# Nanobody design against the helical surface of FliT

The target is the flagellar protein FliT from Simiduia, possibly a single domain of it.

Target sequence: MSLVPHSQLRLVRIRKALEGALAAQEWDRLRQLDVDLMAALDQASDDPNRHPETLLSELAVIVDLYKDLVLSNELHRQTGGI

Starting nanobody, numbered sequentially along the chain: QVQLVESGGGLVRPGGSLRLSCAASGSTFNPFIVGWYRQAPGKQRELVARIIGNSFTTYADSVKGRFTISRDNAKNAVYLQMNSLKPEDTAVYYCNALSLLLGAVEYWGQGTQVTVSS

The two are predicted to dock like this:
């Protein structure tokens, strides 16, 4: 656990950035983080030192975060957000 | 405006195979999370398979070993290969995508009917 490879630590950093950008309603940053996630996941998946269980756990958190972001954005559109 | 379009459903005998396709109209289809769900009459919609990024896949226990989700970014499509079909697989199958690129939007297709009957 403490020796999670750098590629998976990058995923954790991006997930934390998503949480922060959601809390601050920074929609342009959220769009960029989506692009960054795709690249980071490819890197982690190709890493021969990957830890499958912690990778799966982190992806589960990210999926839930995407669902929260969708709900938040739907409310934003309904209220005519600026 | 992105819309998801499913295709490949139909009537098939038990033990047969179908390949479902999900494509986006009008723009590049590259959502981070894509899933196939199904809903049989009188049942709740259930997750069947999910692909996260380009290659990380998960499956419902009821379809493991029989169904395979994949994506082909060159064709802007996601597929569900369904082998060894059973009457219990009869349902409307829906493609679902979650993306932040177009404003944190969940996309659903209109569904394609799969019927497995002798």
């Amino acid at each position: 656990m403490s020796l999670v490879p750098h590629s998976q630590l990058r995923l954790v950093r991006i997930r934390k950035a998503l949480e922060g950008a959601l809390a601050a309603q920074e929609w342009d940053r959220l769009r960029q983080l989506d692009v960054d996630l795709m690249a980071a996941l490819d890197q982690a998946s190709d890493d021969p030192n990957r830890h499958p269980e912690t990778l799966l756990s982190e992806l589960a958190v990210i999926v839930d975060l995407y669902k929260d972001l969708v709900l938040s954005n739907e409310l934003h559109r309904q209220t005519g957000g600026i | 405006q992105v819309q998801l379009v499913e295709s490949g459903g139909g009537l098939v005998r038990p033990g047969g195979s179908l390949r479902l396709s999900c494509a986006a109209s009008g723009s590049t289809f590259n959502p981070f999370i894509v899933g196939w769900y199904r809903q049989a009459p009188g049942k709740q919609r259930e997750l069947v398979a999910r692909i996260i990024g380009n290659s990380f896949t998960t499956y419902a226990d009821s379809v493991k070993g029989r169904f395979t989700i994949s994506r082909d970014n060159a064709k802007n499509a996601v597929y569900l290969q369904m082998n060894s079909l059973k009457p219990e697989d009869t349902a409307v199958y829906y493609c679902n995508a979650l993306s932040l690129l177009l404003g944190a939007v969940e996309y659903w297709g209109q569904g394609t009917q799969v019927t497995v009957s002798s």

The effects described here, structures and outcomes alike, were computed with a structure prediction model rather than measured, and real binding may differ.

## CDR1 and CDR3 against the V63 and Y66 surface

The first variant changed I to L at position 33, in CDR1. In the starting design, I33 sat against V63 and Y66 of the target, a greasy side chain on a greasy patch. The variant was predicted to bind more weakly, so the starting design remained the best design so far. L33 kept its contact with V63 but lost the one with Y66, and the backbone hydrogen bond from the binder's L100 to the target's D34 also disappeared. Leucine is as hydrophobic as isoleucine but differently branched, so the loss probably reflects fit rather than polarity.

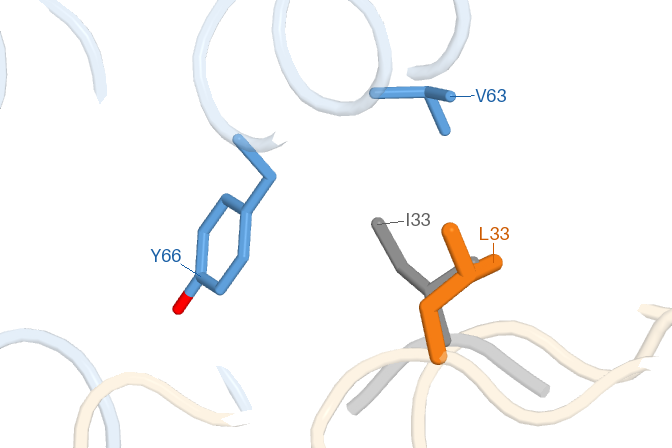
Close-up of I to L at position 33, with the old side chain in gray, the new one in orange and the target's V63 and Y66 in blue. Throughout, dashed lines are the polar contacts of just the one model drawn; a bond that most other predictions lack is treated as absent in the text.

The next variant carried three CDR3 substitutions: S to Y at position 99, L to E at position 101 and A to L at position 104. S99 had made only slight contact with D34 of the target, L101 had rested against the same D34, and A104 had nestled among W27, L69 and N73. Predicted affinity was far lower, and the best design so far was unchanged. The model could not place this variant reliably, so its new contacts cannot be read. One plausible problem is that E101 brought a negative charge towards D34, but the three substitutions were not separated.

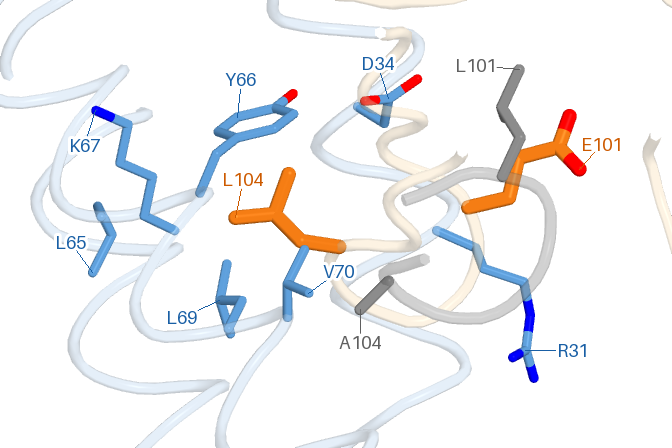
Close-up of A to L at position 104 and L to E at position 101, laid onto the earlier design's pose, with target residues including R31, D34, L69 and V70.

Another triple variant combined I to Y at position 52 in CDR2 with L to V at position 98 and G to M at position 103 in CDR3. I52 had been in contact with L41, L59 and V63, L98 had leaned on Y66, and the backbone of G103 had hydrogen-bonded to N73. The result was a large predicted loss, and the best design so far stayed in place. Again there was no dependable placement to inspect. Tyrosine is bulkier and more polar than isoleucine and may have suited the greasy site at 52 poorly, though the other two changes could be equally to blame.

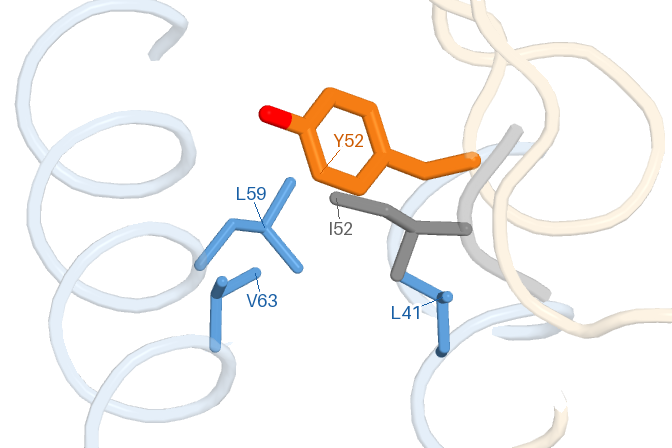
Close-up of I to Y at position 52, with the target's L41, L59 and V63.

## Charged partners around the greasy centre

I to L at position 33 was then tried again, this time with S to R at position 55 in CDR2 and V to E at position 105 in CDR3. I33 still touched V63 and Y66; S55 had only a glancing contact with S45, and V105 a similar one with V70 and N73. This variant was predicted to bind more tightly and became the best design so far. L33 now met both V63 and Y66, R55 formed salt bridges with D42 and D46, and E105 formed one with R77. Since I to L alone had been predicted to weaken binding, the gain probably owed much to the new opposite-charge pairs, but the run did not show how much each contributed.

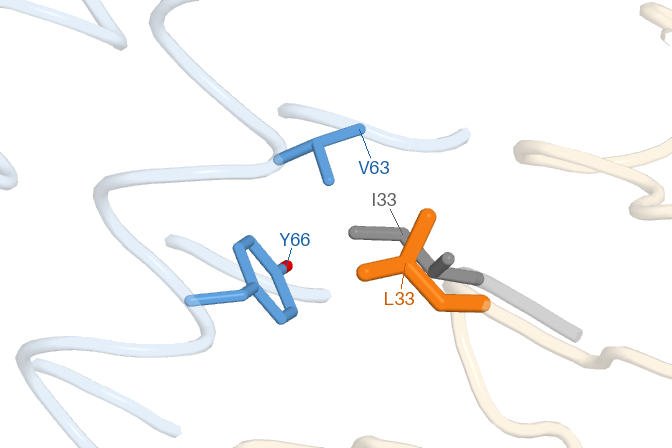
Close-up of I to L at position 33 in the triple variant, with the target's V63 and Y66.

With those three substitutions carried forward, F was changed to V at position 32 in CDR1. F32 had spread over L37, M38, L41, I62 and Y66. Predicted affinity rose, and the valine was kept in the best design so far. V32 touched only L37, M38 and Y66, so the improvement did not come from more contact at this position. Elsewhere, R50 and I52 of the binder both gained contact with V63, while F56, L101 and A104 each lost one contact. A smaller side chain may have let its neighbours settle better, but the contacts alone do not settle the matter.

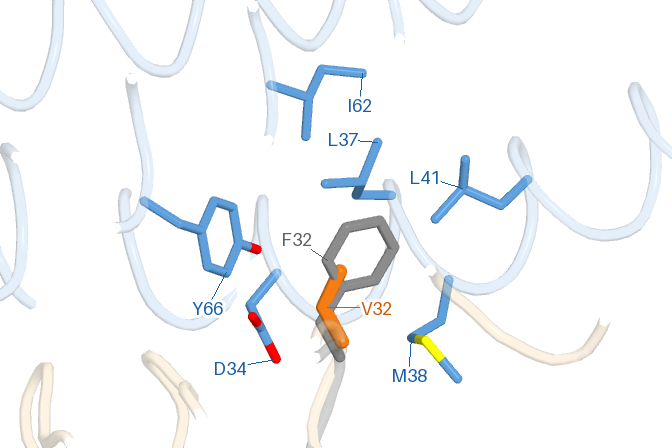
Close-up of F to V at position 32, with target residues including L37, M38, L41, I62 and Y66.

Next came P to G at position 31, also in CDR1. P31 had made only marginal contact with M38 of the target. Even so, the predicted loss was large, and P31 was retained. G31 had no lasting contact with the target, and L98 of the binder lost its contact with K67. Such small changes hardly account for so large a drop. Glycine is much more flexible than proline, so the likelier explanation is a less well-ordered loop.

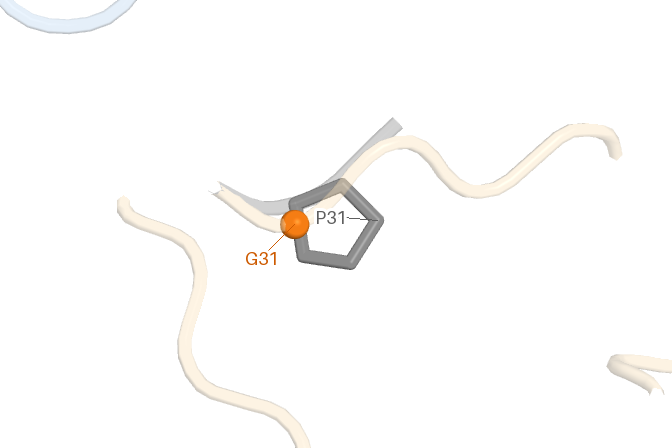
Close-up of P to G at position 31, where no target residue is close enough to be drawn.

L was then changed to E at position 102 in CDR3. L102 had no stable contact with the target. The variant was predicted to bind more tightly and became the best design so far. E102 formed a salt bridge with R31 of the target, and the neighbouring L101 gained a backbone hydrogen bond to R31 as well as contact with D34. A negative side chain near a target arginine is a sensible match, and probably part of the reason for the gain.

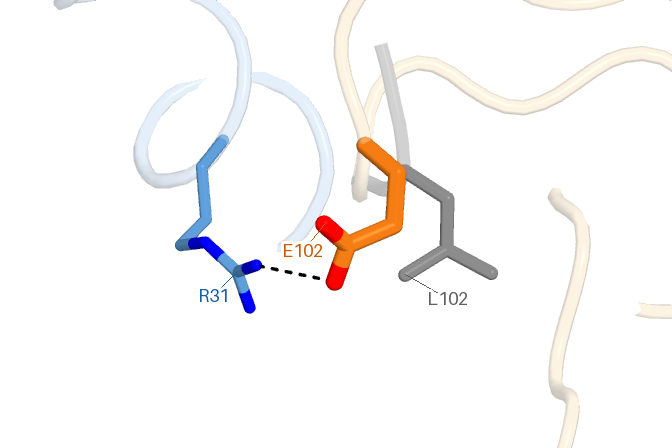
Close-up of L to E at position 102, with the target's R31.

## CDR2 and the A104 pocket

R to M at position 50 tested a CDR2 residue that lay along V63 but also placed its positive charge near K67 of the target. Predicted affinity was essentially unchanged, and R50 stayed in the best design so far. M50 kept the contact with V63 and removed the like charge beside K67. The repulsion was probably too weak to matter much, since relieving it brought no clear benefit.

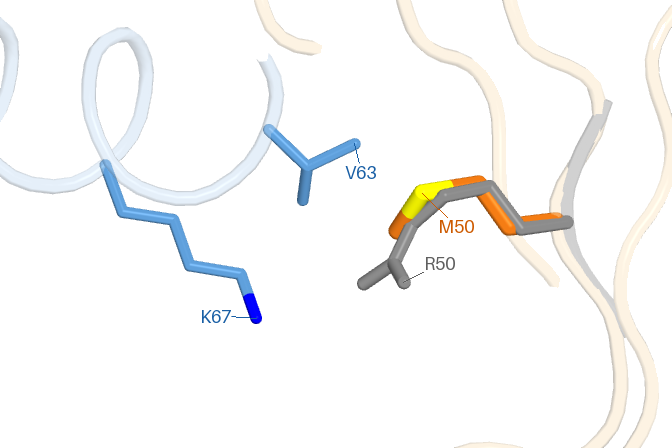
Close-up of R to M at position 50, with the target's V63 and K67.

A to F at position 104 followed. A104 now touched L69, V70 and N73, and its backbone hydrogen-bonded to N73. The variant was predicted to bind more weakly and was not carried forward. F104 reached W27, L30, R31 and N73, but the contacts with L69 and V70 and its own backbone hydrogen bond were gone. Nearby, the backbone hydrogen bonds from L100 to D34 and from L101 to R31 were lost too. The ring was probably too large for this spot and shifted the loop around it.

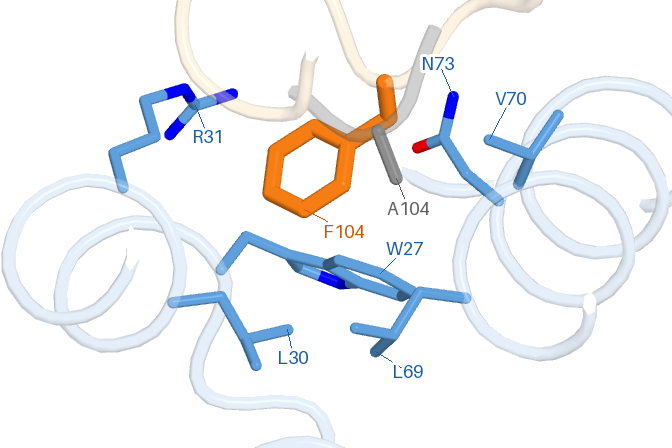
Close-up of A to F at position 104, with target residues including W27, L30, L69, V70 and N73.

A triple variant then joined R to P at position 50 and F to L at position 56, both in CDR2, with A to P at position 104. R50 lay along V63, F56 covered L41, A44, S45, L55 and L59, and A104 had the contacts just described. Predicted affinity fell, and all three original residues were kept. P50 touched nothing steadily, and L56 held only L41, S45 and L59. P104, by contrast, kept its backbone hydrogen bond to N73 and added contacts with W27 and L30. The reduced coverage from CDR2 may explain the loss, but no single substitution can be blamed.

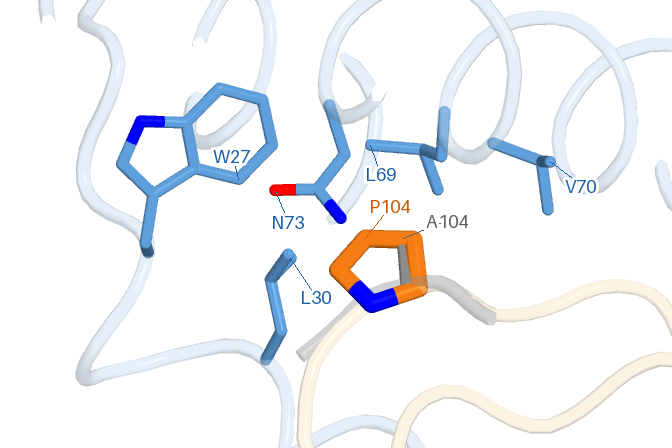
Close-up of A to P at position 104, with the target's W27, L30, L69, V70 and N73.

Three neighbouring CDR2 residues changed together in the next variant: I to V at position 52, G to P at position 53 and N to A at position 54. I52 was in contact with L41, L59 and V63, G53 came only just within reach of M38 and L41, and N54 hydrogen-bonded to D42. The variant was predicted to bind far more weakly, leaving the best design so far as it was. Its placement was too uncertain to give new contacts. Alanine cannot replace the side-chain hydrogen bond of N54, and proline may have strained the loop, but the effects remain entangled.

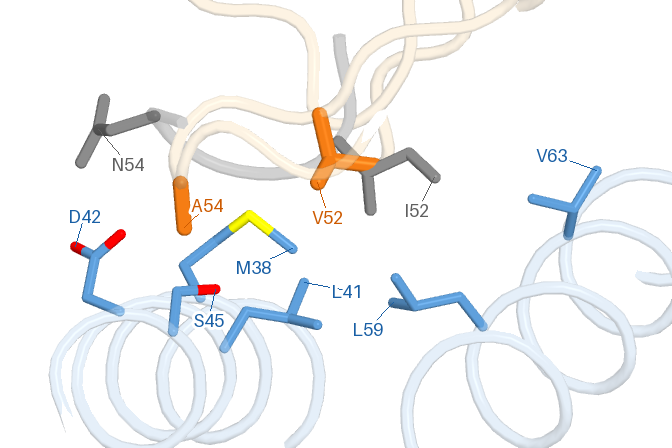
Close-up of I to V at position 52 and N to A at position 54, with target residues including L41, D42, L59 and V63.

## The CDR1 edge, its core, and the CDR3 leucines

N to Y at position 30 probed the edge of CDR1, where N30 had no more than a light contact with M38. There was no meaningful change in predicted affinity, and N30 stayed. Y30 made the same light contact, so the extra ring apparently found little to hold.

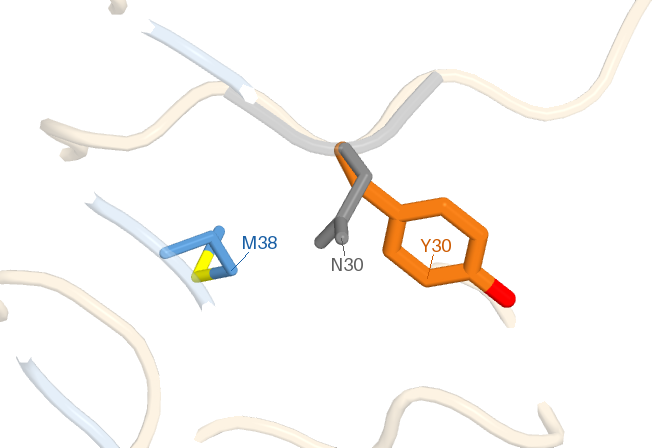
Close-up of N to Y at position 30, with the target's M38.

N to F at the same position started from that same slight contact with M38. Predicted affinity again held level, and the best design so far did not change. F30 touched M38 as lightly as before, which suggests that this position lies too far out for aromatic bulk to help.

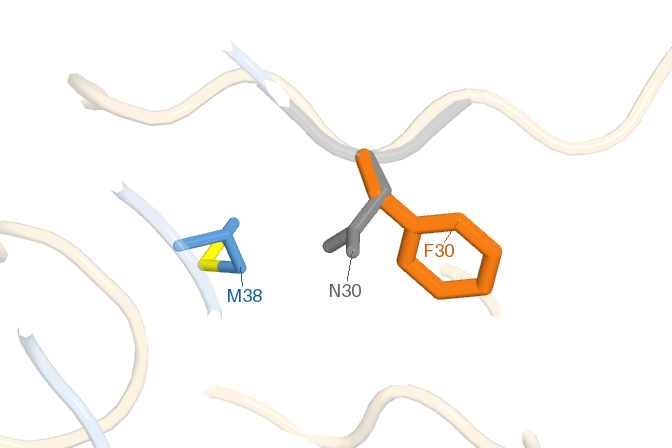
Close-up of N to F at position 30, with the target's M38.

Position 33 was revisited with L to S, starting from a leucine in contact with V63 and Y66. The predicted loss was large, and L33 was kept. S33 held no steady contact with the target, and the backbone hydrogen bonds from L100 to D34 and from L101 to R31 vanished as well. A small polar side chain probably left the greasy patch unfilled.

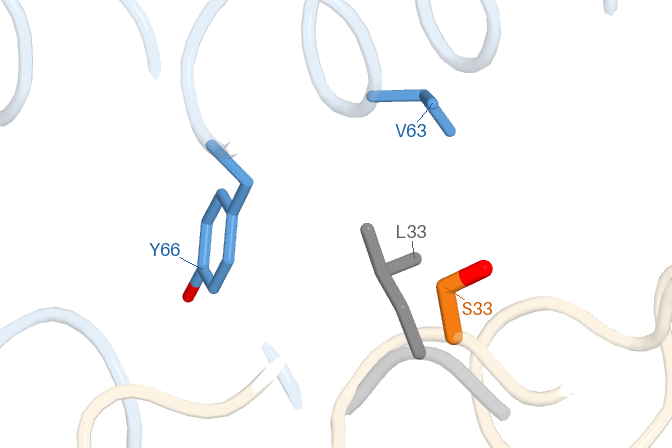
Close-up of L to S at position 33, with the target's V63 and Y66.

L to I at position 98, in CDR3, altered a residue that touched Y66, K67 and V70. Predicted affinity was about the same, and L98 stayed. I98 kept Y66 and V70 but not K67, and the salt bridge between E102 and R31 was no longer seen. The similar size and greasiness of the two side chains probably explain the tolerance.

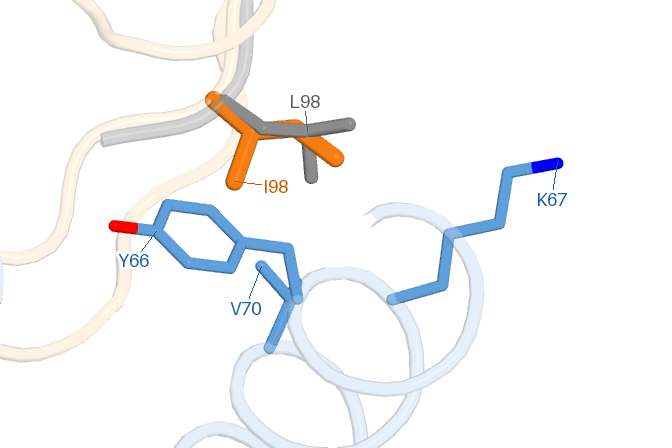
Close-up of L to I at position 98, with the target's Y66, K67 and V70.

L to R at position 33 then put a charge where leucine had met V63 and Y66. The variant was predicted to bind far more weakly and was set aside. No trustworthy placement emerged. A long, positively charged side chain is a poor match for a hydrophobic patch, which is the likely cause.

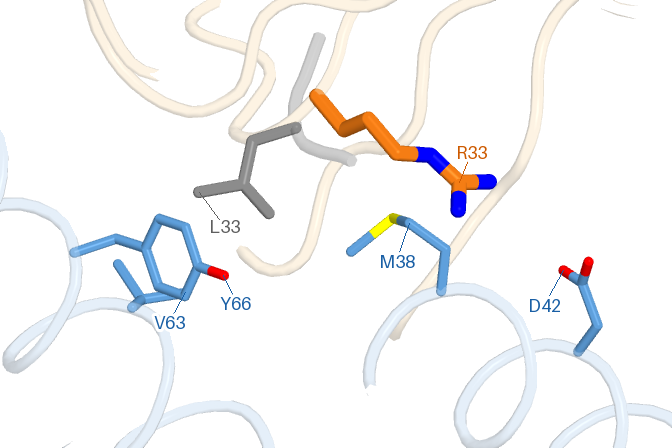
Close-up of L to R at position 33, with the target's M38, D42, V63 and Y66.

The next variant combined N to Y at position 30 with L to R at both 100 and 101. N30 brushed M38; L100 was surrounded by L30, D34, Y66 and L69, with a backbone hydrogen bond to D34; L101 touched D34 and hydrogen-bonded to R31 through its backbone. Predicted affinity dropped sharply, and the best design so far was retained. R100 kept only D34, R101 had no steady contact, and the E102 salt bridge with R31 was lost. As N to Y alone had been neutral, the loss most likely came from the two arginines, which gave up greasy contacts, though their shares are unknown.

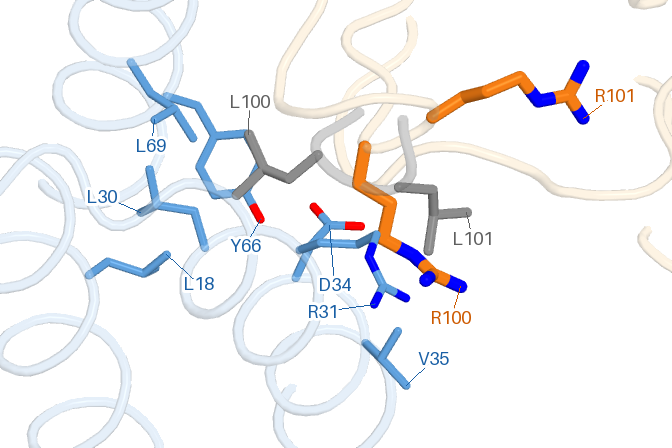
Close-up of L to R at positions 100 and 101, with target residues including L30, R31, D34, Y66 and L69.

V to Y at position 32 enlarged the residue that, in the best design so far, rested on Y66. A large predicted loss followed, and V32 was kept. The variant had no reliable placement. Since phenylalanine had also been less favorable than valine here, a large ring probably crowds this site.

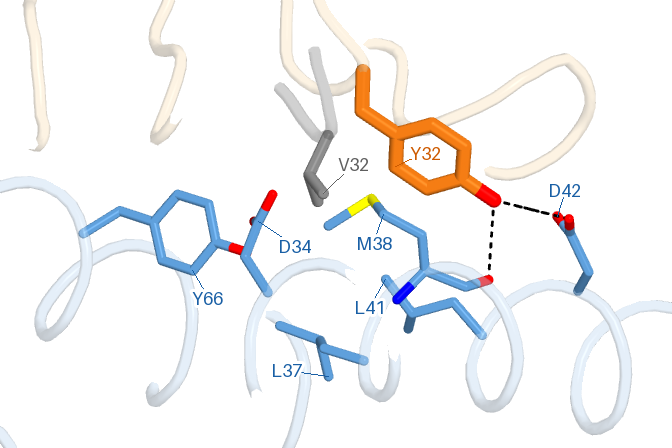
Close-up of V to Y at position 32, with target residues including L37, M38, L41 and Y66.

The last variant brought together P to L at position 31, L to R at position 101 and E to D at position 105. P31 grazed M38, L101 had its contacts with R31 and D34, and E105 held a salt bridge with R77. It was predicted to bind more weakly, so nothing was carried forward. L31 still only grazed M38, R101 gained a salt bridge with D34, and D105 kept its bridge to R77 but came near the like-charged E74. The backbone hydrogen bond from L100 to D34 was lost. One new salt bridge evidently did not offset the combined cost, whose source cannot be isolated.

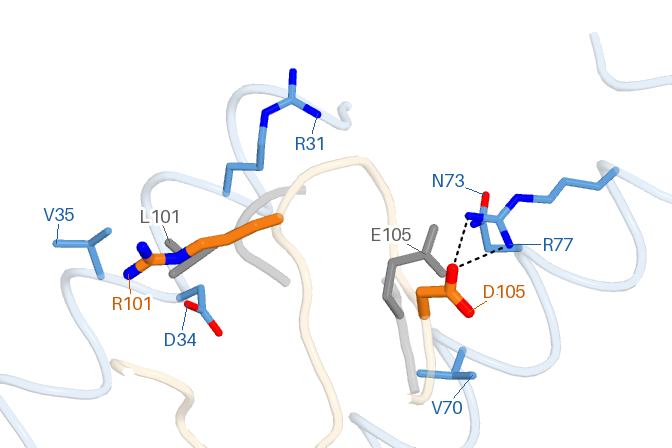
Close-up of L to R at position 101 and E to D at position 105, with target residues including R31, D34, E74 and R77.

The overall best was therefore the design reached with L to E at position 102, which also carried V32, L33, R55 and E105. Its predicted affinity was far higher than that of the starting nanobody.

Final nanobody: QVQLVESGGGLVRPGGSLRLSCAASGSTFNPVLVGWYRQAPGKQRELVARIIGNRFTTYADSVKGRFTISRDNAKNAVYLQMNSLKPEDTAVYYCNALSLLEGAEEYWGQGTQVTVSS

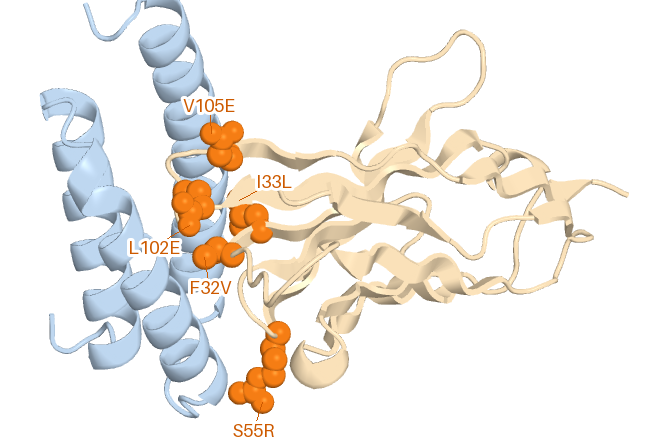
The whole final complex, with the target in pale blue, the binder in pale orange and the side chains that differ from the start shown as orange spheres.

## What this target wants from a binder

The predictions favor a greasy centre ringed by well-placed charges. Position 33 needs a medium-sized hydrophobic side chain against V63 and Y66: serine and arginine were both very costly, while the choice between isoleucine and leucine seemed to depend on the surrounding design. Position 32 favors compact valine over phenylalanine or tyrosine. L100 and I52 also fill greasy sites, and their replacements always accompanied losses, but never in isolation.

Around that centre, the predictions favor charges opposite to the target's: R55 towards D42 and D46, E105 towards R77, and E102 towards R31. The evidence is clearest for E102, which was tested alone; the other two arrived together. N54, with its hydrogen bond to D42, looks worth keeping, though it was changed only alongside its neighbours.

Position 104 favors a small residue, since phenylalanine alone was unfavorable. P31 is best left in place, as glycine was costly despite the slight contact there. Positions 30 and 50 tolerated the single changes tried, and 98 accepted isoleucine, so these offer freedom rather than obvious gains. The main things to avoid are polar or charged side chains at position 33, large rings at 32 or 104, and arginines replacing the leucines at 100 and 101 together.